The target is superoxide dismutase.

Target sequence: MTGANADLEKLEKARQEGTEVDMKALLKELSFNVGGQVLHTLFWPNMAPAGSGGGGKPGGALADRIDREWGSFDRFKAEFTKAAASTEGSGWAALSHCSLTDRLMIMQIEKHNNNVYPMFGILMVLDVWEHAYYVDYKNNRGQFIDAFWNVVNWDTVNKRLENL

Starting nanobody, numbered sequentially along the chain: QVQLVESGGGLVQPGGSLRLSCAASGFTFSDYPMTWVRQAPGKGPEWIAVIDSDGYTYRTDSTKGRFTISRDNAKNTLYLQMTSLKPEDTALYYCAKFSFPKLAFEYRGPGTQVTVSS

In silico complex, binder last:
Amino acid sequence: MTGANADLEKLEKARQEGTEVDMKALLKELSFNVGGQVLHTLFWPNMAPAGSGGGGKPGGALADRIDREWGSFDRFKAEFTKAAASTEGSGWAALSHCSLTDRLMIMQIEKHNNNVYPMFGILMVLDVWEHAYYVDYKNNRGQFIDAFWNVVNWDTVNKRLENL
Amino acid sequence: QVQLVESGGGLVQPGGSLRLSCAASGFTFSDYPMTWVRQAPGKGPEWIAVIDSDGYTYRTDSTKGRFTISRDNAKNTLYLQMTSLKPEDTALYYCAKFSFPKLAFEYRGPGTQVTVSS
Repeated sequence: MTGANADLEKLEKARQEGTEVDMKALLKELSFNVGGQVLHTLFWPNMAPAGSGGGGKPGGALADRIDREWGSFDRFKAEFTKAAASTEGSGWAALSHCSLTDRLMIMQIEKHNNNVYPMFGILMVLDVWEHAYYVDYKNNRGQFIDAFWNVVNWDTVNKRLENL
Repeated sequence: QVQLVESGGGLVQPGGSLRLSCAASGFTFSDYPMTWVRQAPGKGPEWIAVIDSDGYTYRTDSTKGRFTISRDNAKNTLYLQMTSLKPEDTALYYCAKFSFPKLAFEYRGPGTQVTVSS
């Protein structure tokens, strides 16, 4: 059972029974657990093994949008890498799309739910929680991020853009 | 020395159920994301579901919610509960351990054959 479902069940039970809950604490917990579920659901499909579709550069509409926003893929990659590397504590780096301005933007998410832009579609995420890399990389977050670029599933990321 | 041994496959009629198991050894099982992958004849490998070390799960739309991944960290075992099986689910099923250095899932076992046929 996910923590988000447990939080929702607590809210439902309190509603049905008319009992008091610490609403502030419960909604903070729900926000964290929903964020964790959504970000992990996005993370696994936006990776593929190197040599089996992972890595390289984006093509098509995604490449055009990245060029428009950052001037080049290499510039985007550098900024995304800096966002991932500079995430304070545990969090995520994300490529996202603003439906209001039709622009791509990088989102630096702390934990699962801080610094999230409202209404933005998330196209690609990189998990930089310490336990995502600590087991094998110890404190070398940079090597972990460098490895990510060899496994990005650009087809998935482009499909997410196309489905907006 | 990572070892993964899949079991629980077999011949089953359409609509049936199977529970696959993957016995893991040679690493600290609870620290790693795990996945089930299937390979049908003449097709490439297809991810079915992922479960991470924190218990978050992902599953592909292709199984339409009929398959559930779970883990028992005390027994170092990964499971795939399969229900409402269809002939298109016929495949060799592998479990795989996530490699953080490669950011990829690696299979080590022989897989377990699932055959759905009337």

All structures and binding outcomes here are computed predictions, and none has been checked by experiment.

The first variant carries D31F in CDR1, where the binder's Asp31 rests against target Val135. Predicted affinity stays about the same. Phe31 touches the same valine and finds no other partner, so the larger, more hydrophobic side chain seems to add little. The starting design remains the running best.

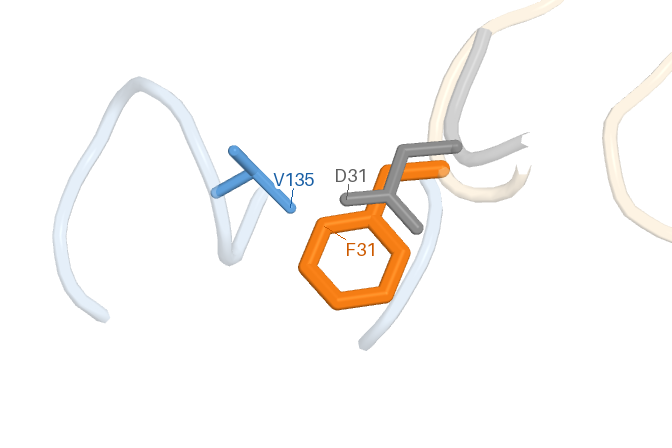
D31F beside target Val135, with the old side chain in gray, the new one in orange and target residues in blue. These views use one predicted model apiece and draw its polar contacts as dashes; the discussion ignores those that don't recur across predictions.

Y56D/F98L replaces two aromatic residues: Tyr56 in CDR2, which lies against target Gly36, Gln37 and His40, and Phe98 in CDR3, which meets target Trp44. The modelled interaction gets weaker. The binder cannot be placed reliably, so it is unclear whether the new charge or the loss of either ring is responsible.

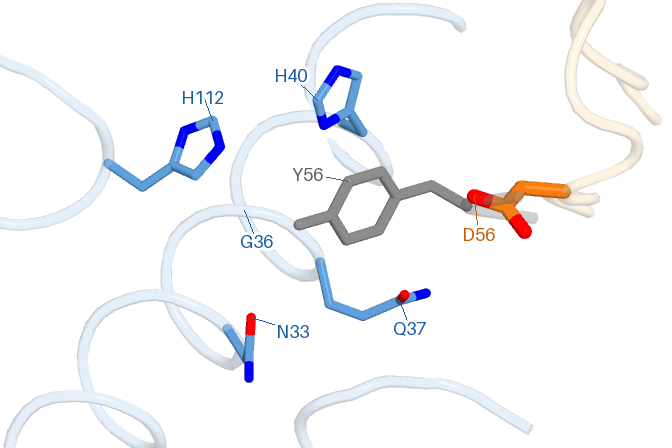
Y56D near target Gly36, Gln37 and His40.

Y56N/P101R changes the same tyrosine along with Pro101 in CDR3, which touches target Asp136 and makes a backbone hydrogen bond to target Tyr137. Predicted affinity increases, and this variant becomes the running best. Arg101 keeps the proline's contacts and adds a backbone hydrogen bond to Asp136, whose negative charge may also suit an arginine. Asn56 has no lasting partner, but binder Tyr58 takes up contact with target Gln37 and His40 while leaving Pro45. Binder Asp31 and Asp52 lose their contacts with target Val135 and His40, respectively. Neither substitution can be credited alone.

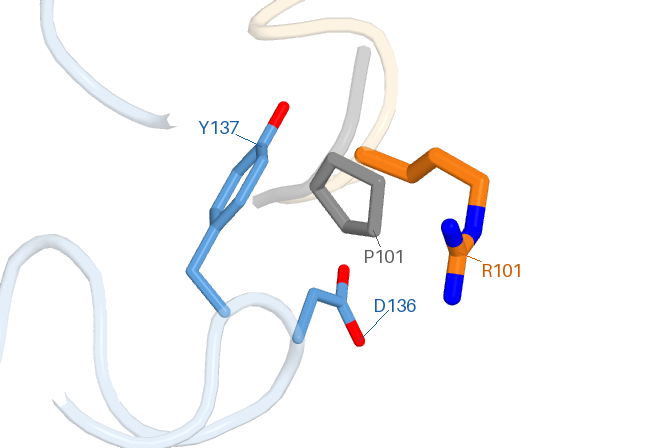
P101R with target Asp136 and Tyr137.

Y32H/F100L alters Tyr32 in CDR1, which touches target Val135, and Phe100 in CDR3, which covers target Ala132, Val135 and Asp136. The pair is expected to hurt. His32 makes no consistent contact, while Leu100 retains Ala132 and Asp136, including a backbone hydrogen bond to the latter. Both positions give up Val135 with nothing in return, which may account for the decline.

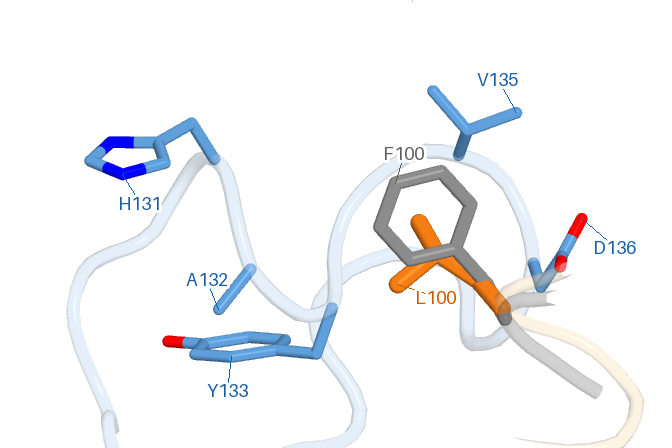
F100L near target Ala132, Val135 and Asp136.

A104R lengthens a CDR3 alanine that sits against target Pro49. Predicted affinity rises, and the substitution joins the running best. Arg104 hydrogen-bonds to the backbone of target Gly53 and Asn150 and leans on Val151, which binder Leu103 no longer touches. Binder Tyr107 also gains packing and a hydrogen bond at target Ala50. Arginine's length and hydrogen-bond donors probably let it use backbone carbonyls that alanine cannot.

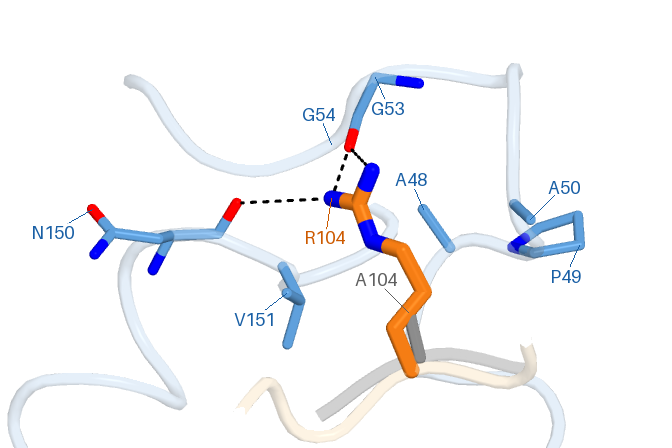
A104R among target Pro49, Gly53, Asn150 and Val151.

In F98L/F105Y, both original CDR3 phenylalanines contact target Trp44, and Phe98 also reaches target Met47. Predicted affinity falls sharply against the running best, and no dependable binding geometry emerges. Disturbed packing around the tryptophan is a plausible cause, though the two substitutions cannot be separated here.

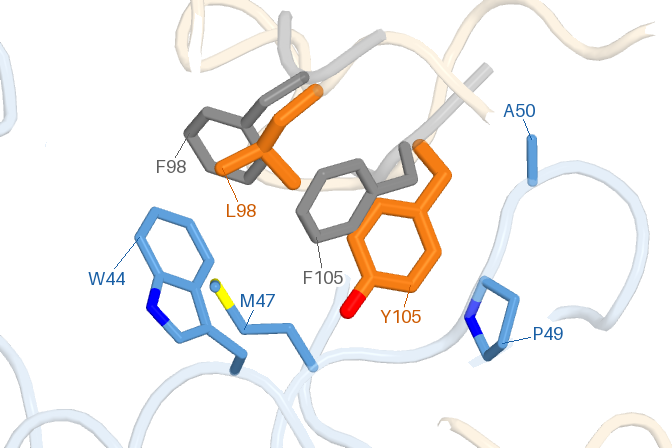
F98L/F105Y with target Trp44, Met47, Pro49 and Ala50.

R104I/F105S replaces the arginine that bonds to target Gly53 and Asn150 and the phenylalanine next to target Trp44. This variant is far inferior by the score. Ile104 still touches target Val151 but cannot supply the hydrogen bonds, and Ser105 finds no stable partner. The binder shifts, gaining some contacts, such as its Glu106 with target Pro49, and losing others, such as its Phe98 with target Met47. The rearrangement apparently cannot make up for removing both a polar anchor and an aromatic contact.

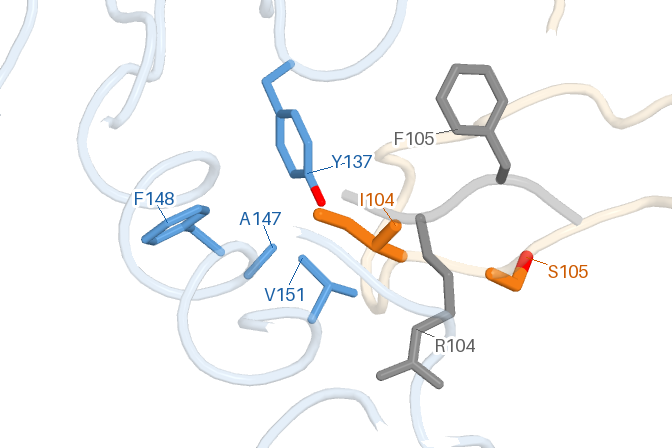
R104I/F105S near target Tyr137, Ala147, Phe148 and Val151, with the old binder laid onto the new pose.

V50L/R104H combines another replacement of Arg104 with a change to Val50, a CDR2 residue touching target Trp44. The modelled interaction gets much weaker, and the binder's position becomes uncertain. Leucine may crowd the tryptophan and histidine may be too short for the arginine's hydrogen bonds, but there are no contacts to confirm either idea.

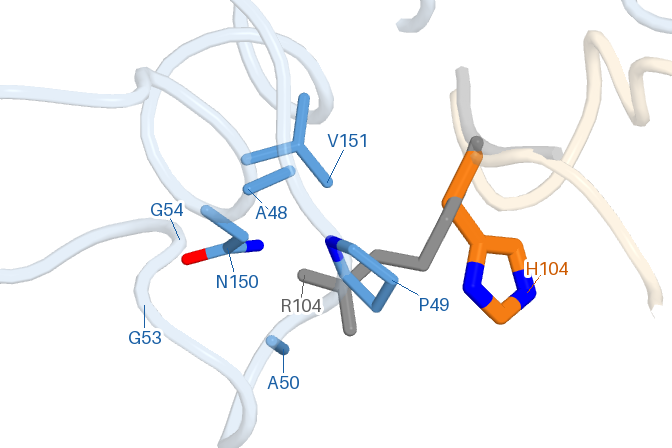
R104H near target Pro49, Gly53, Asn150 and Val151.

Y58S/F100L again puts leucine in place of Phe100, beside target Ala132, Val135 and Asp136. It also shortens Tyr58 in CDR2, which now spans target Gln37, His40, Thr41 and Trp44. Predicted affinity decreases greatly, with no trustworthy model of the complex. Serine probably cannot cover that much helix surface, although the leucine may share the blame.

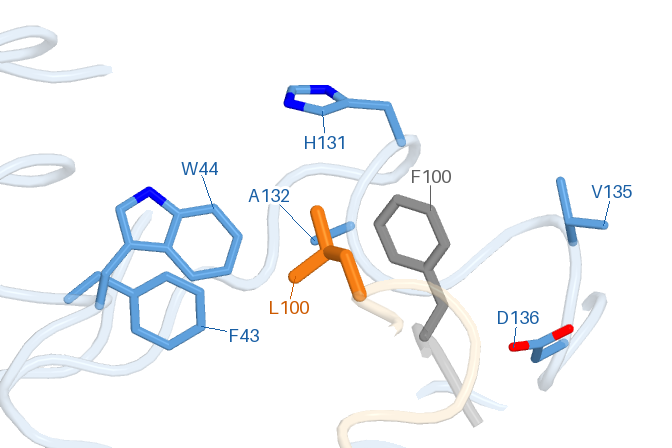
F100L with target Trp44, Ala132, Val135 and Asp136.

Y58H changes only that tyrosine on the target helix. It is expected to hurt badly. His58 touches the same target residues and even adds hydrogen bonds to Gln37 and Thr41, so the contacts do not explain the result. One possibility is that the smaller, more polar ring packs less well and pays more for shedding water than the new bonds return.

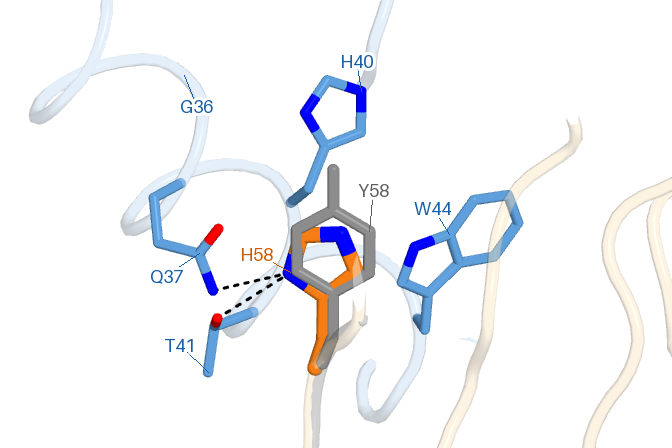
Y58H against target Gln37, His40, Thr41 and Trp44.

F100K puts a charged, flexible side chain where Phe100 meets target Ala132, Val135 and Asp136. The variant is superior by the score and becomes the running best. Lys100 touches only Asp136, and the backbone hydrogen bond to it is gone. Elsewhere, binder Tyr107 moves from target Ala50 to Pro49. Attraction between the lysine and the aspartate, which neither phenylalanine nor leucine offers, may outweigh the lost contacts.

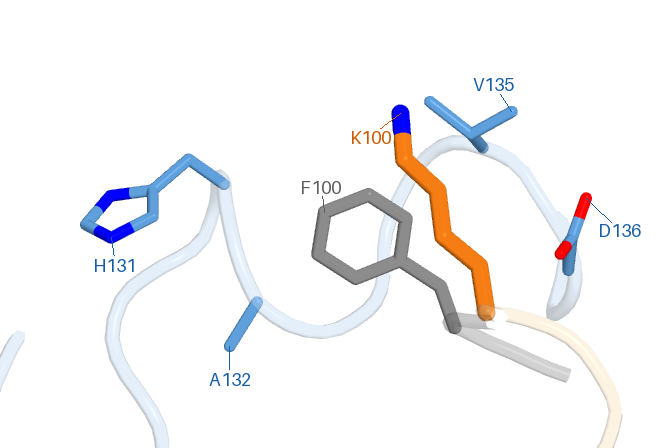
F100K beside target His131, Ala132, Val135 and Asp136.

F105Y adds a hydroxyl to Phe105, which lies against target Trp44 and now shares a backbone-to-backbone hydrogen bond with target Ala50. Predicted affinity falls steeply. Tyr105 keeps both interactions, touches target Pro49 and hydrogen-bonds to the Trp44 backbone, so no lost contact accounts for the drop. The hydroxyl may be costly to bury in a snug, largely nonpolar site.

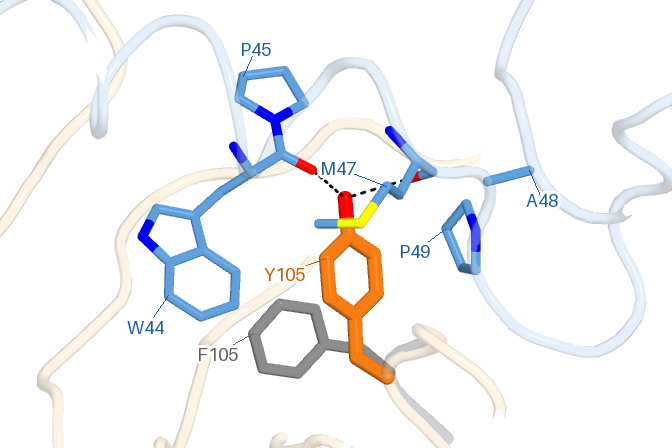
F105Y near target Trp44, Met47 and Pro49.

R104A restores the starting alanine. In the running best, Arg104 hydrogen-bonds to the backbone of target Pro49 and Gly53 and lies along Pro49, Ala50 and Val151. Predicted affinity decreases. Ala104 reaches only Pro49, and although binder Leu103 regains target Val151, that seems too little to replace the arginine's hold on the loop.

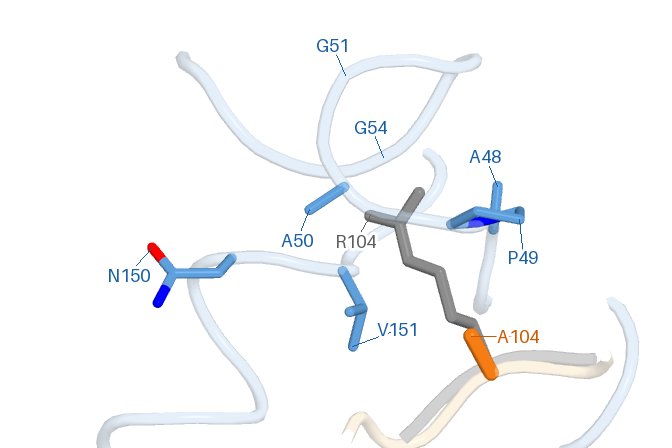
R104A with target Pro49, Ala50 and Val151.

R104L swaps the same loop-contacting arginine for a branched hydrophobic residue. The modelled interaction gets far weaker. Leu104 touches only target Ala50, and binder Tyr107 loses target Pro49. Like alanine, leucine has no side-chain donors for the target backbone, and its bulk may also fit the loop awkwardly.

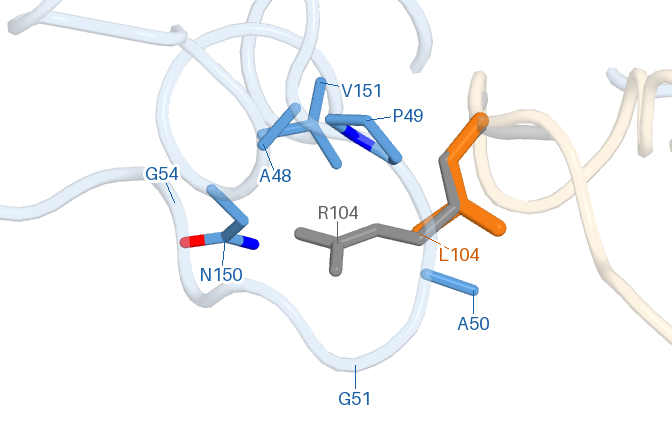
R104L with target Pro49, Ala50 and Val151.

V50E/F105L alters binder Val50 and Phe105, both in contact with target Trp44. The combination is expected to hurt severely, and it yields no reliable placement of the binder. A carboxylate against the tryptophan is likely unfavorable, and leucine offers it less flat surface than phenylalanine, but their separate effects are unknown.

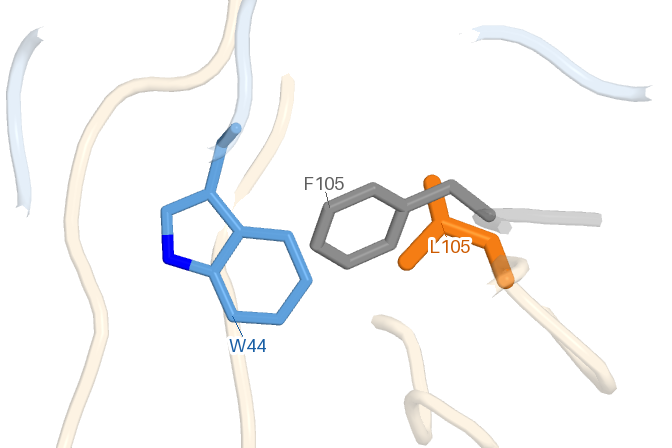
F105L beside target Trp44.

Y58H is tried again, now alongside Lys100, in a design where Tyr58 contacts target Gln37, His40 and Trp44. It is far inferior to the running best by the score. His58 keeps those contacts, adds target Thr41 and hydrogen-bonds to Gln37 and Thr41. The contacts again give no explanation, but the repeat suggests that these polar bonds do not replace the tyrosine's broader ring.

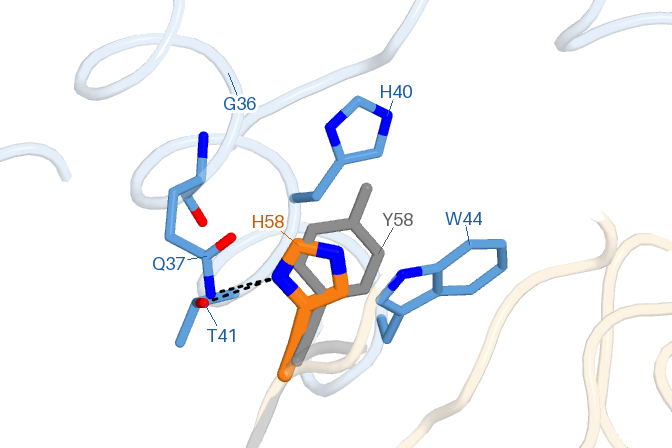
Y58H near target Gln37, His40, Thr41 and Trp44.

The best design overall carries Y56N/F100K/P101R/A104R. Its predicted affinity is far higher than that of the start, and its interface is modelled with moderate confidence.

Final sequence: QVQLVESGGGLVQPGGSLRLSCAASGFTFSDYPMTWVRQAPGKGPEWIAVIDSDGNTYRTDSTKGRFTISRDNAKNTLYLQMTSLKPEDTALYYCAKFSKRKLRFEYRGPGTQVTVSS

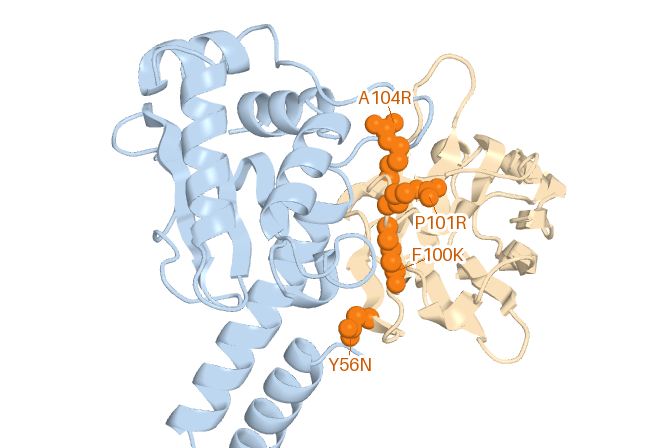
The whole final complex, with the target in pale blue, the binder in pale orange and the side chains that differ from the start as orange spheres.

The predictions favor a binder that surrounds target Trp44 with hydrophobic and aromatic side chains, here Pro33, Val50, Tyr58, Phe98 and Phe105. Single substitutions support tyrosine at 58 and phenylalanine at 105, while the case for Val50 and Phe98 rests on paired changes. Binder Leu103 covers a second nonpolar patch at target Phe144, Ala147 and Phe148, though neither it nor Pro33 is varied.

Around this core, the predictions favor long, positively charged side chains in CDR3: lysine at 100 beside target Asp136, and arginine at 104 to reach the backbone of the target's Pro49 to Gly53 loop. Binder Arg101 fits the pattern, but its benefit is seen only together with Asn56. The changes to avoid are alanine or leucine at 104, histidine at 58, tyrosine at 105 and, more tentatively, any smaller or charged residue against Trp44. Near that tryptophan, a variant can gain hydrogen bonds and still lose much of its predicted affinity.